Client: Which surface of this zinc-binding dehydrogenase from the Terrabacteria group does my nanobody cover?

Target: MTTYKATKESLVRPGQWLVAYGAGGLGNLAVQYAKKVFGAKVIAVDINDDKLALARKVGADHVINGREVEDVPARIRELTGGGAHAAVVTAVSKVAFNQAIESVRAGGSVVAVGLPSEMMELSIVKIVLD

Starting nanobody: QVQLQESGGGLVQAGGSLRLSCAASAASPIFDLMGWYRQAPGKERAAAAAATASGRIFAADSVKGRFTISRDNAKNTVYLQMNSLKPEDTAVYYCAAFDFDEGITEYWGQGTQVTVSS

Here is the predicted structure of the unmutated complex.
Amino acid sequence: MTTYKATKESLVRPGQWLVAYGAGGLGNLAVQYAKKVFGAKVIAVDINDDKLALARKVGADHVINGREVEDVPARIRELTGGGAHAAVVTAVSKVAFNQAIESVRAGGSVVAVGLPSEMMELSIVKIVLD
Amino acid sequence: QVQLQESGGGLVQAGGSLRLSCAASAASPIFDLMGWYRQAPGKERAAAAAATASGRIFAADSVKGRFTISRDNAKNTVYLQMNSLKPEDTAVYYCAAFDFDEGITEYWGQGTQVTVSS
């Protein structure tokens, strides 16, 4: 049995906003899944322009370079009309986690997904905001 | 080394209250997220309540209005005040802490039994 468990629970409905914090390998899968399976509108956030270009190619409706935008959560709230419905954090850091919380509207979800280096087991932390 | 020490569990009648405490060892950092997960017999472990280092709190719908989480960063301790307890709150309650510095690092307590008699 693999130790990886994919979360199959729907984080968003068609037309709702999902933010991907991190546009690396896992982030790109999140963008594609949100667009193609759930019909969501997607914002990808990263500090690497090459990764953001790929995120747009695979379906992100907007991309944000976190080094070039002073207040990423505020930009997301502006783009989404009050906050995203969900955020998936694959480039896990204290900054990305806190920004994700501030990017999501009340009742929305923040999911942090990380790989421990030695075990190849995903760690998944999900929080539903009040 | 990070160690989480839980206390405050026990047996209580329905409608009663308990206060859980979880203290991190003196060498522990201030965690990004600390909280309480619970596992009832035959069920999966599920989040009950959590608090970020900045003071944002979260609670599962099943405990909202009855459980209150608080966090004292100076003592590196999280508390769960459980009021209006119901038999369905019977579970092992685990303290959990998460650090997001480089990926996700999880720390777990050994668990404390909470039993609510009808």

Consultant: A largely hydrophobic patch of helix and strand, including target F97, I101, V125 and I127, edged by the charged K94, E102 and D130. Numbering is sequential along each chain, with no antibody scheme. All structures and binding effects here are computed, not measured.

Client: What does the first round, I30M, F58Y and D101S, do to the binder?

Consultant: Predicted binding is reduced, and no reliable pose emerges. Binder F58 lies against target I101, I127 and L129, where an added hydroxyl may fit poorly, and serine cannot keep D101's salt bridge to target K94. I30 has no stable contact. The start remains the parent, the best design so far.

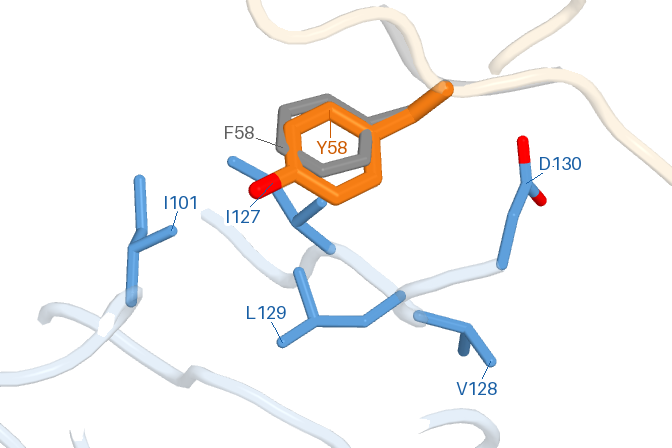
F58Y overlaid on the parent's pose near target I101, I127 and L129, with the old side chain gray, the new orange and target residues blue. Dashes in these pictures mark polar contacts in a single prediction; the description keeps to bonds found in a majority of the models.

Client: And A50Y, I57H and A59R in CDR2?

Consultant: These improve predicted binding. Where alanine makes no stable contact, Y50 reaches target I127 and hydrogen-bonds to the V128 backbone. Binder positions 57 and 59 go from grazing target D130 to hydrogen-bonding with it through backbone atoms. Binder R56 gains bonds to the backbone of target I101 and V104, while F58 leaves I127 and L129. The added hydrogen bonds probably help, and all three swaps enter the parent.

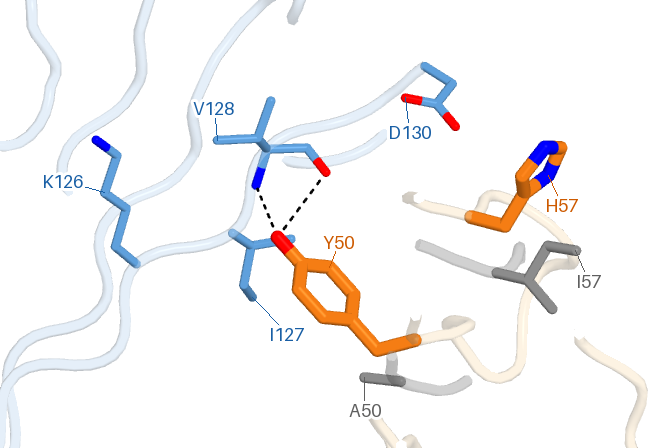
I57H and A50Y beside target I127, V128 and D130.

Client: What about Y50F, R56W and F100I?

Consultant: Predicted binding is greatly reduced, with no dependable pose. The swaps remove Y50's hydroxyl, R56's backbone-binding guanidinium and the F100 ring that sits among target V92, F97, V125 and I127. Their separate costs are unknown.

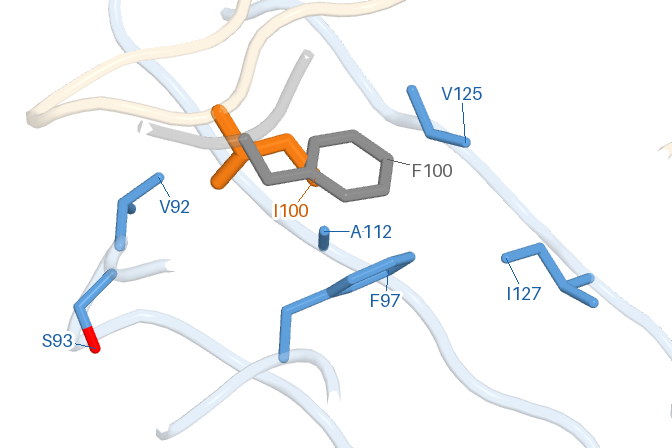
F100I among target V92, F97, V125 and I127.

Client: Next, R56M, D99Q and I104K?

Consultant: Again predicted binding is sharply reduced and the placement uncertain. Besides losing R56's hydrogen-bonding group, the binder gives up D99's salt bridge to target K94. Lysine also puts a charge where I104 nestles against target A112, V113, G114 and V125, plausibly a poor home for it.

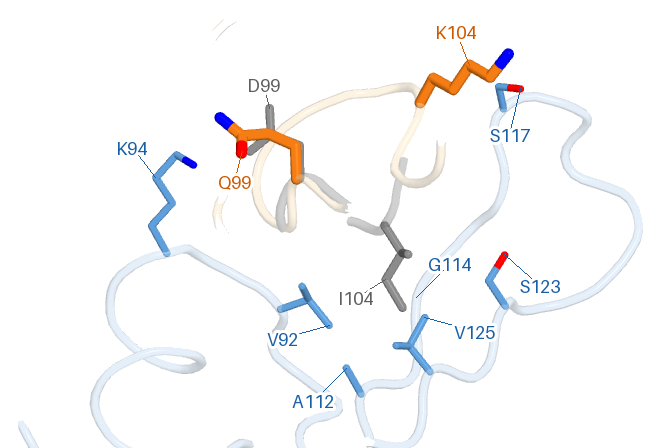
I104K and D99Q overlaid on the parent's pose near target K94, A112 and V125.

Client: How do P29S, E102G and T105K fare?

Consultant: Predicted binding is improved. Binder S29 now brushes target K94, and neighboring I30 gains a backbone hydrogen bond to it. Binder position 102 only skims target V92 and S93 either way, and 105 makes no lasting contact. Replacing proline may let CDR1 settle closer, but that is an inference. All three are carried forward.

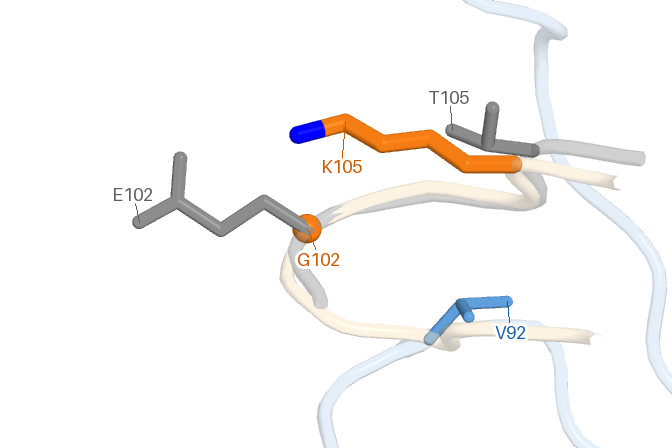
E102G and T105K with target V92.

Client: Then S29Y, Y50N and H57F?

Consultant: The round reduces predicted binding. None of the new residues holds a contact: S29's touch on target K94, Y50's hold on I127 and V128, and H57's backbone pairing with D130 all disappear. The pose shifts, which may explain why even a backbone bond is lost. The parent stays.

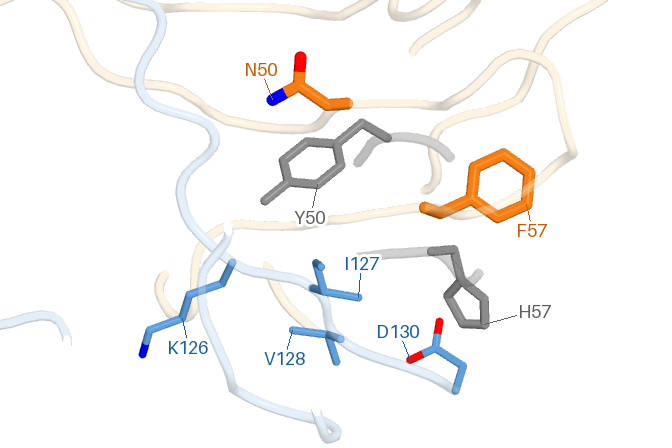
H57F and Y50N near target I127, V128 and D130.

Client: What happens with D32V and Y50R?

Consultant: Predicted binding is reduced. In CDR1, valine trades D32's salt bridge with target K94 for nonpolar contact with K94, F97, N98 and I101. Binder R50 keeps the bond to target V128, touches L129 and pairs with D130, but the pose moves and both it and binder L33 let go of I127. The new contacts apparently do not repay the losses.

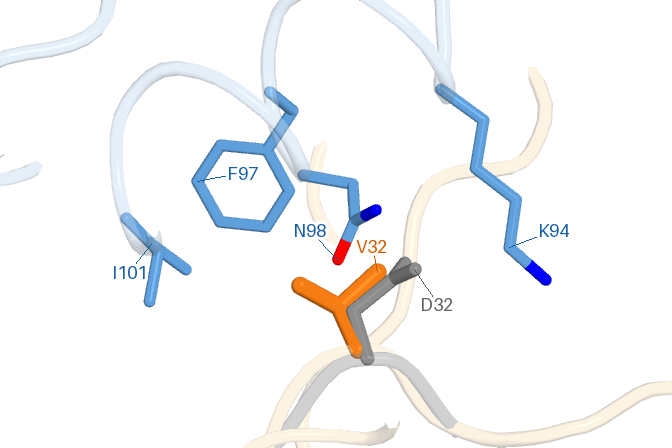
D32V near target K94, F97, N98 and I101, with the old binder overlaid on the new pose.

Client: And L33Y with D99V?

Consultant: Predicted binding is essentially unchanged, but the pose is different. Binder L33 rests on target I127, whereas Y33 bonds to the backbone of target K8 and S10 and lies against V37 and F38. V99 loses the K94 salt bridge. This says little about tolerance at the original site, and neither swap is kept.

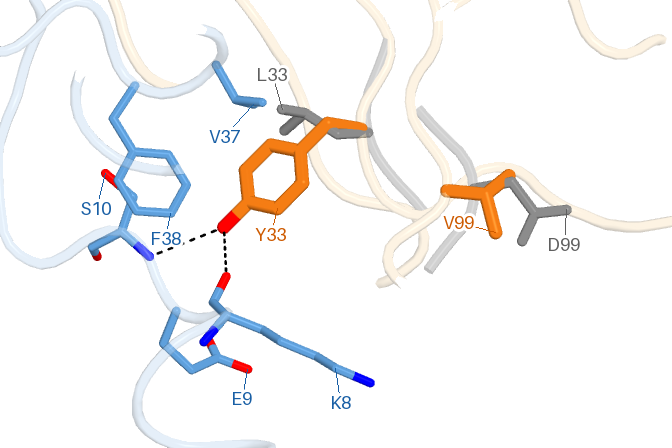
L33Y and D99V with target K8, S10, V37 and F38, the old binder overlaid on the new pose.

Client: What of T52S, F100L and D101T?

Consultant: Together they reduce predicted binding. Without threonine's methyl, binder S52 scarcely reaches target I101. L100 keeps target F97 but loses V92, V125, I127 and the backbone bonds to S93 and K94. Binder T101 turns a simple contact with K94 into a hydrogen bond, which seemingly cannot offset the thinner hydrophobic packing.

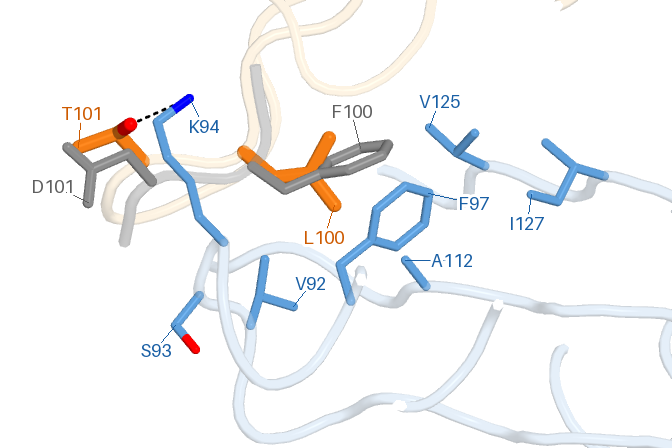
F100L and D101T near target V92, K94, F97 and V125.

Client: What does R56M do alone?

Consultant: It leaves predicted binding reduced. Methionine still lies against target I101 and L129, but cannot replace arginine's hydrogen bonds to the I101 and V104 backbone. Smaller contacts rearrange elsewhere, yet this single swap suggests that the binder needs the polar tip here as well as the long chain.

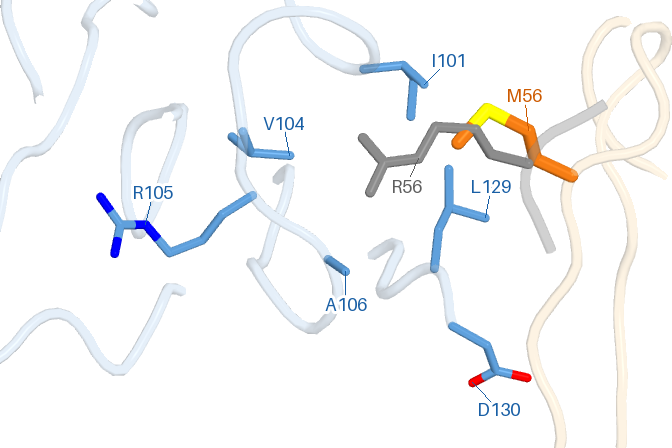
R56M beside target I101, V104 and L129.

Client: And R56Y, F58S and D101T?

Consultant: Predicted binding is heavily reduced, without a trustworthy pose. Tyrosine is unlikely to reproduce R56's backbone bonds, and serine removes the F58 ring that now leans on target V128. Binder position 101, beside target K94, changes too, so the cause is unresolved.

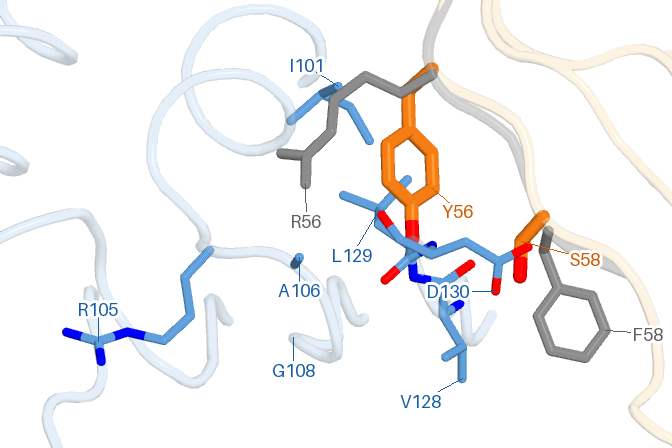
R56Y and F58S overlaid on the parent's pose near target I101, V128 and L129.

Client: How about Y50I, F98D and F100W?

Consultant: Here predicted binding is much reduced, and no convincing complex forms. Isoleucine cannot make Y50's bond to target V128. Aspartate puts a charge where binder F98 meets target V125, and tryptophan may be too bulky for F100's niche. Any of these could contribute.

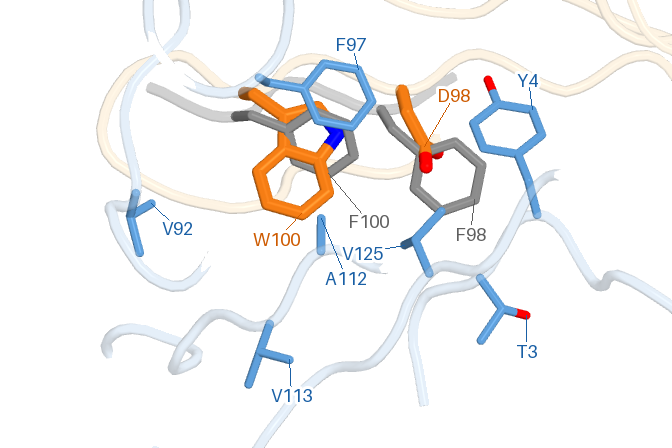
F100W and F98D near target V92, F97 and V125.

Client: What about just T52D?

Consultant: That one swap greatly reduces predicted binding and leaves no credible pose. Binder T52 sits against target I101. A carboxylate on that hydrophobic surface would probably shed water without gaining a partner, and target E102 nearby may repel it.

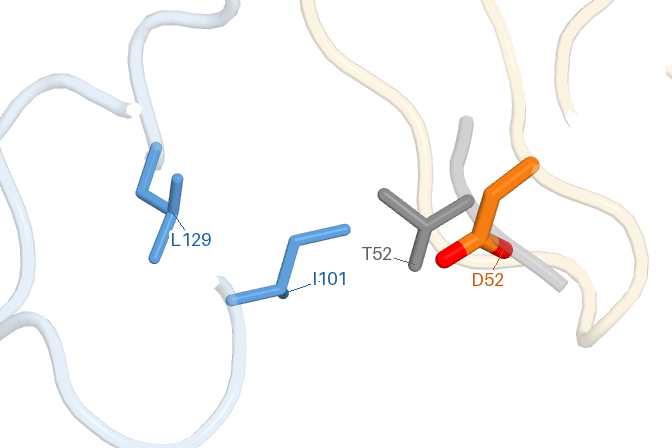
T52D beside target I101 and L129.

Client: Next, Y50F, F58M and F98M?

Consultant: Predicted binding stays about unchanged. The binder's methionines preserve the contacts with target V128 and V125, so rings seem optional there. F50 loses tyrosine's hold on target I127 and V128, while binder D32 gains a hydrogen bond to N98 and R59 a salt bridge to D130, perhaps compensating. The parent is retained.

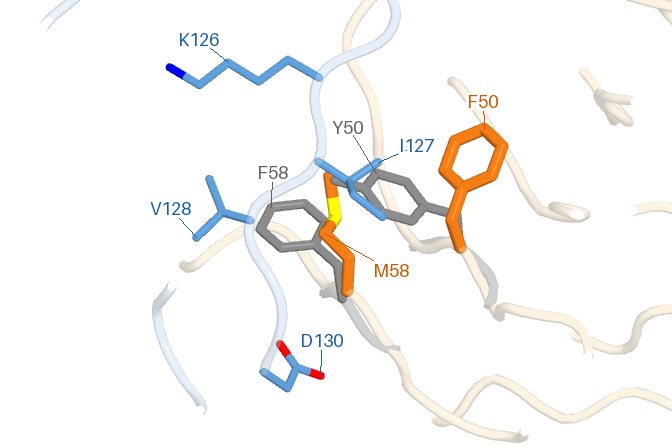
F58M and Y50F near target I127, V128 and D130.

Client: And E106K in CDR3?

Consultant: Predicted binding is improved, and the swap joins the parent. The glutamate has no stable contact in the parent, and lysine only grazes target V125. Binder R56 gains a bond to the target D130 backbone, while I104 leaves S123. The charge reversal may matter, but the local contacts do not explain the gain.

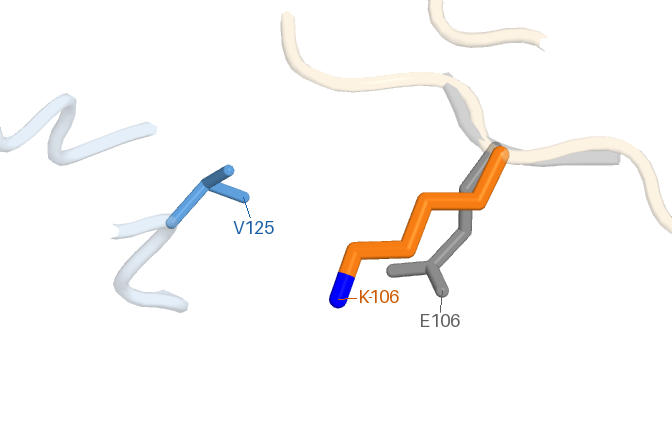
E106K beside target V125.

Client: What about F31I and D101E?

Consultant: The pair improves predicted binding and is kept. Binder position 31 stays clear of the target, and E101 lies against target K94 as aspartate does. The visible gain is a hydrogen bond from binder S29 to K94, suggesting a subtle loop adjustment that neither swap can claim alone.

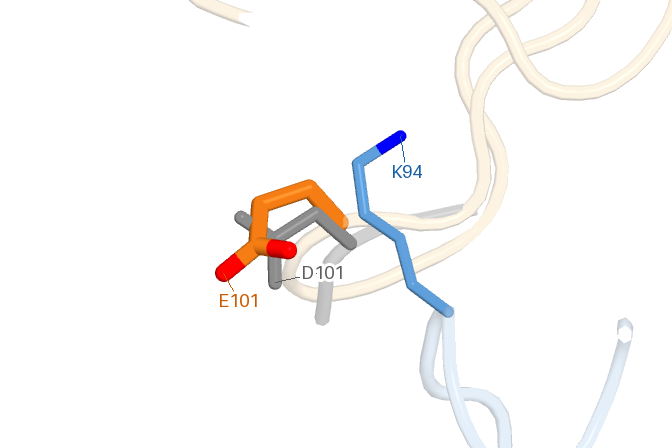
D101E beside target K94.

Client: Which design is best overall?

Consultant: That one, with a confidently modelled interface and predicted binding greatly improved over the start. It carries P29S, F31I, A50Y, I57H, A59R, D101E, E102G, T105K and E106K.

Its sequence: QVQLQESGGGLVQAGGSLRLSCAASAASSIIDLMGWYRQAPGKERAAAAYATASGRHFRADSVKGRFTISRDNAKNTVYLQMNSLKPEDTAVYYCAAFDFEGGIKKYWGQGTQVTVSS

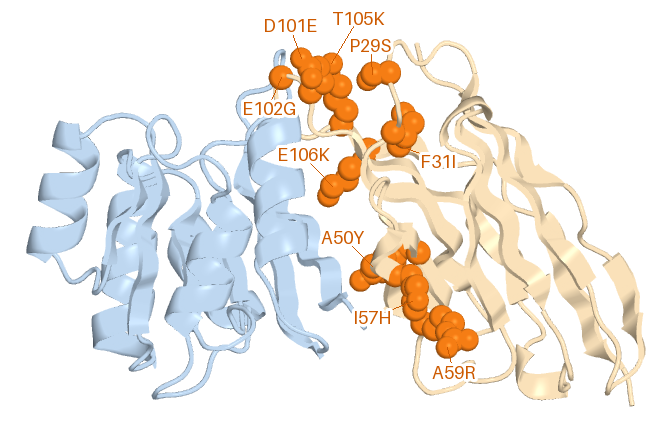
The final complex, with the target pale blue, the binder pale orange and side chains that differ from the start as orange spheres.

Client: So what does this target want from a binder?

Consultant: The predictions favor a hydrophobic center with polar anchors. In the best design, binder F100 and I104 cover the surface around target V92, A112 and V125, and L33 meets I127. Binder positions 58 and 98 seem content with phenylalanine or methionine. Acidic D32 and D99 pair with target K94, supported by S29, I30 and E101.

In CDR2, they favor threonine at 52 against target I101 and arginine at 56 to bond with the target backbone. Binder Y50, H57 and R59 help as a group along target I127 to D130, although the tyrosine appears dispensable in one combination. Lysine is preferred over glutamate at binder 106.

The clearest things to avoid are aspartate at binder 52 and losing the polar tip at 56. Charges at binder 98 or 104 and replacements for F100 also look unfavorable, though those swaps only appear alongside others.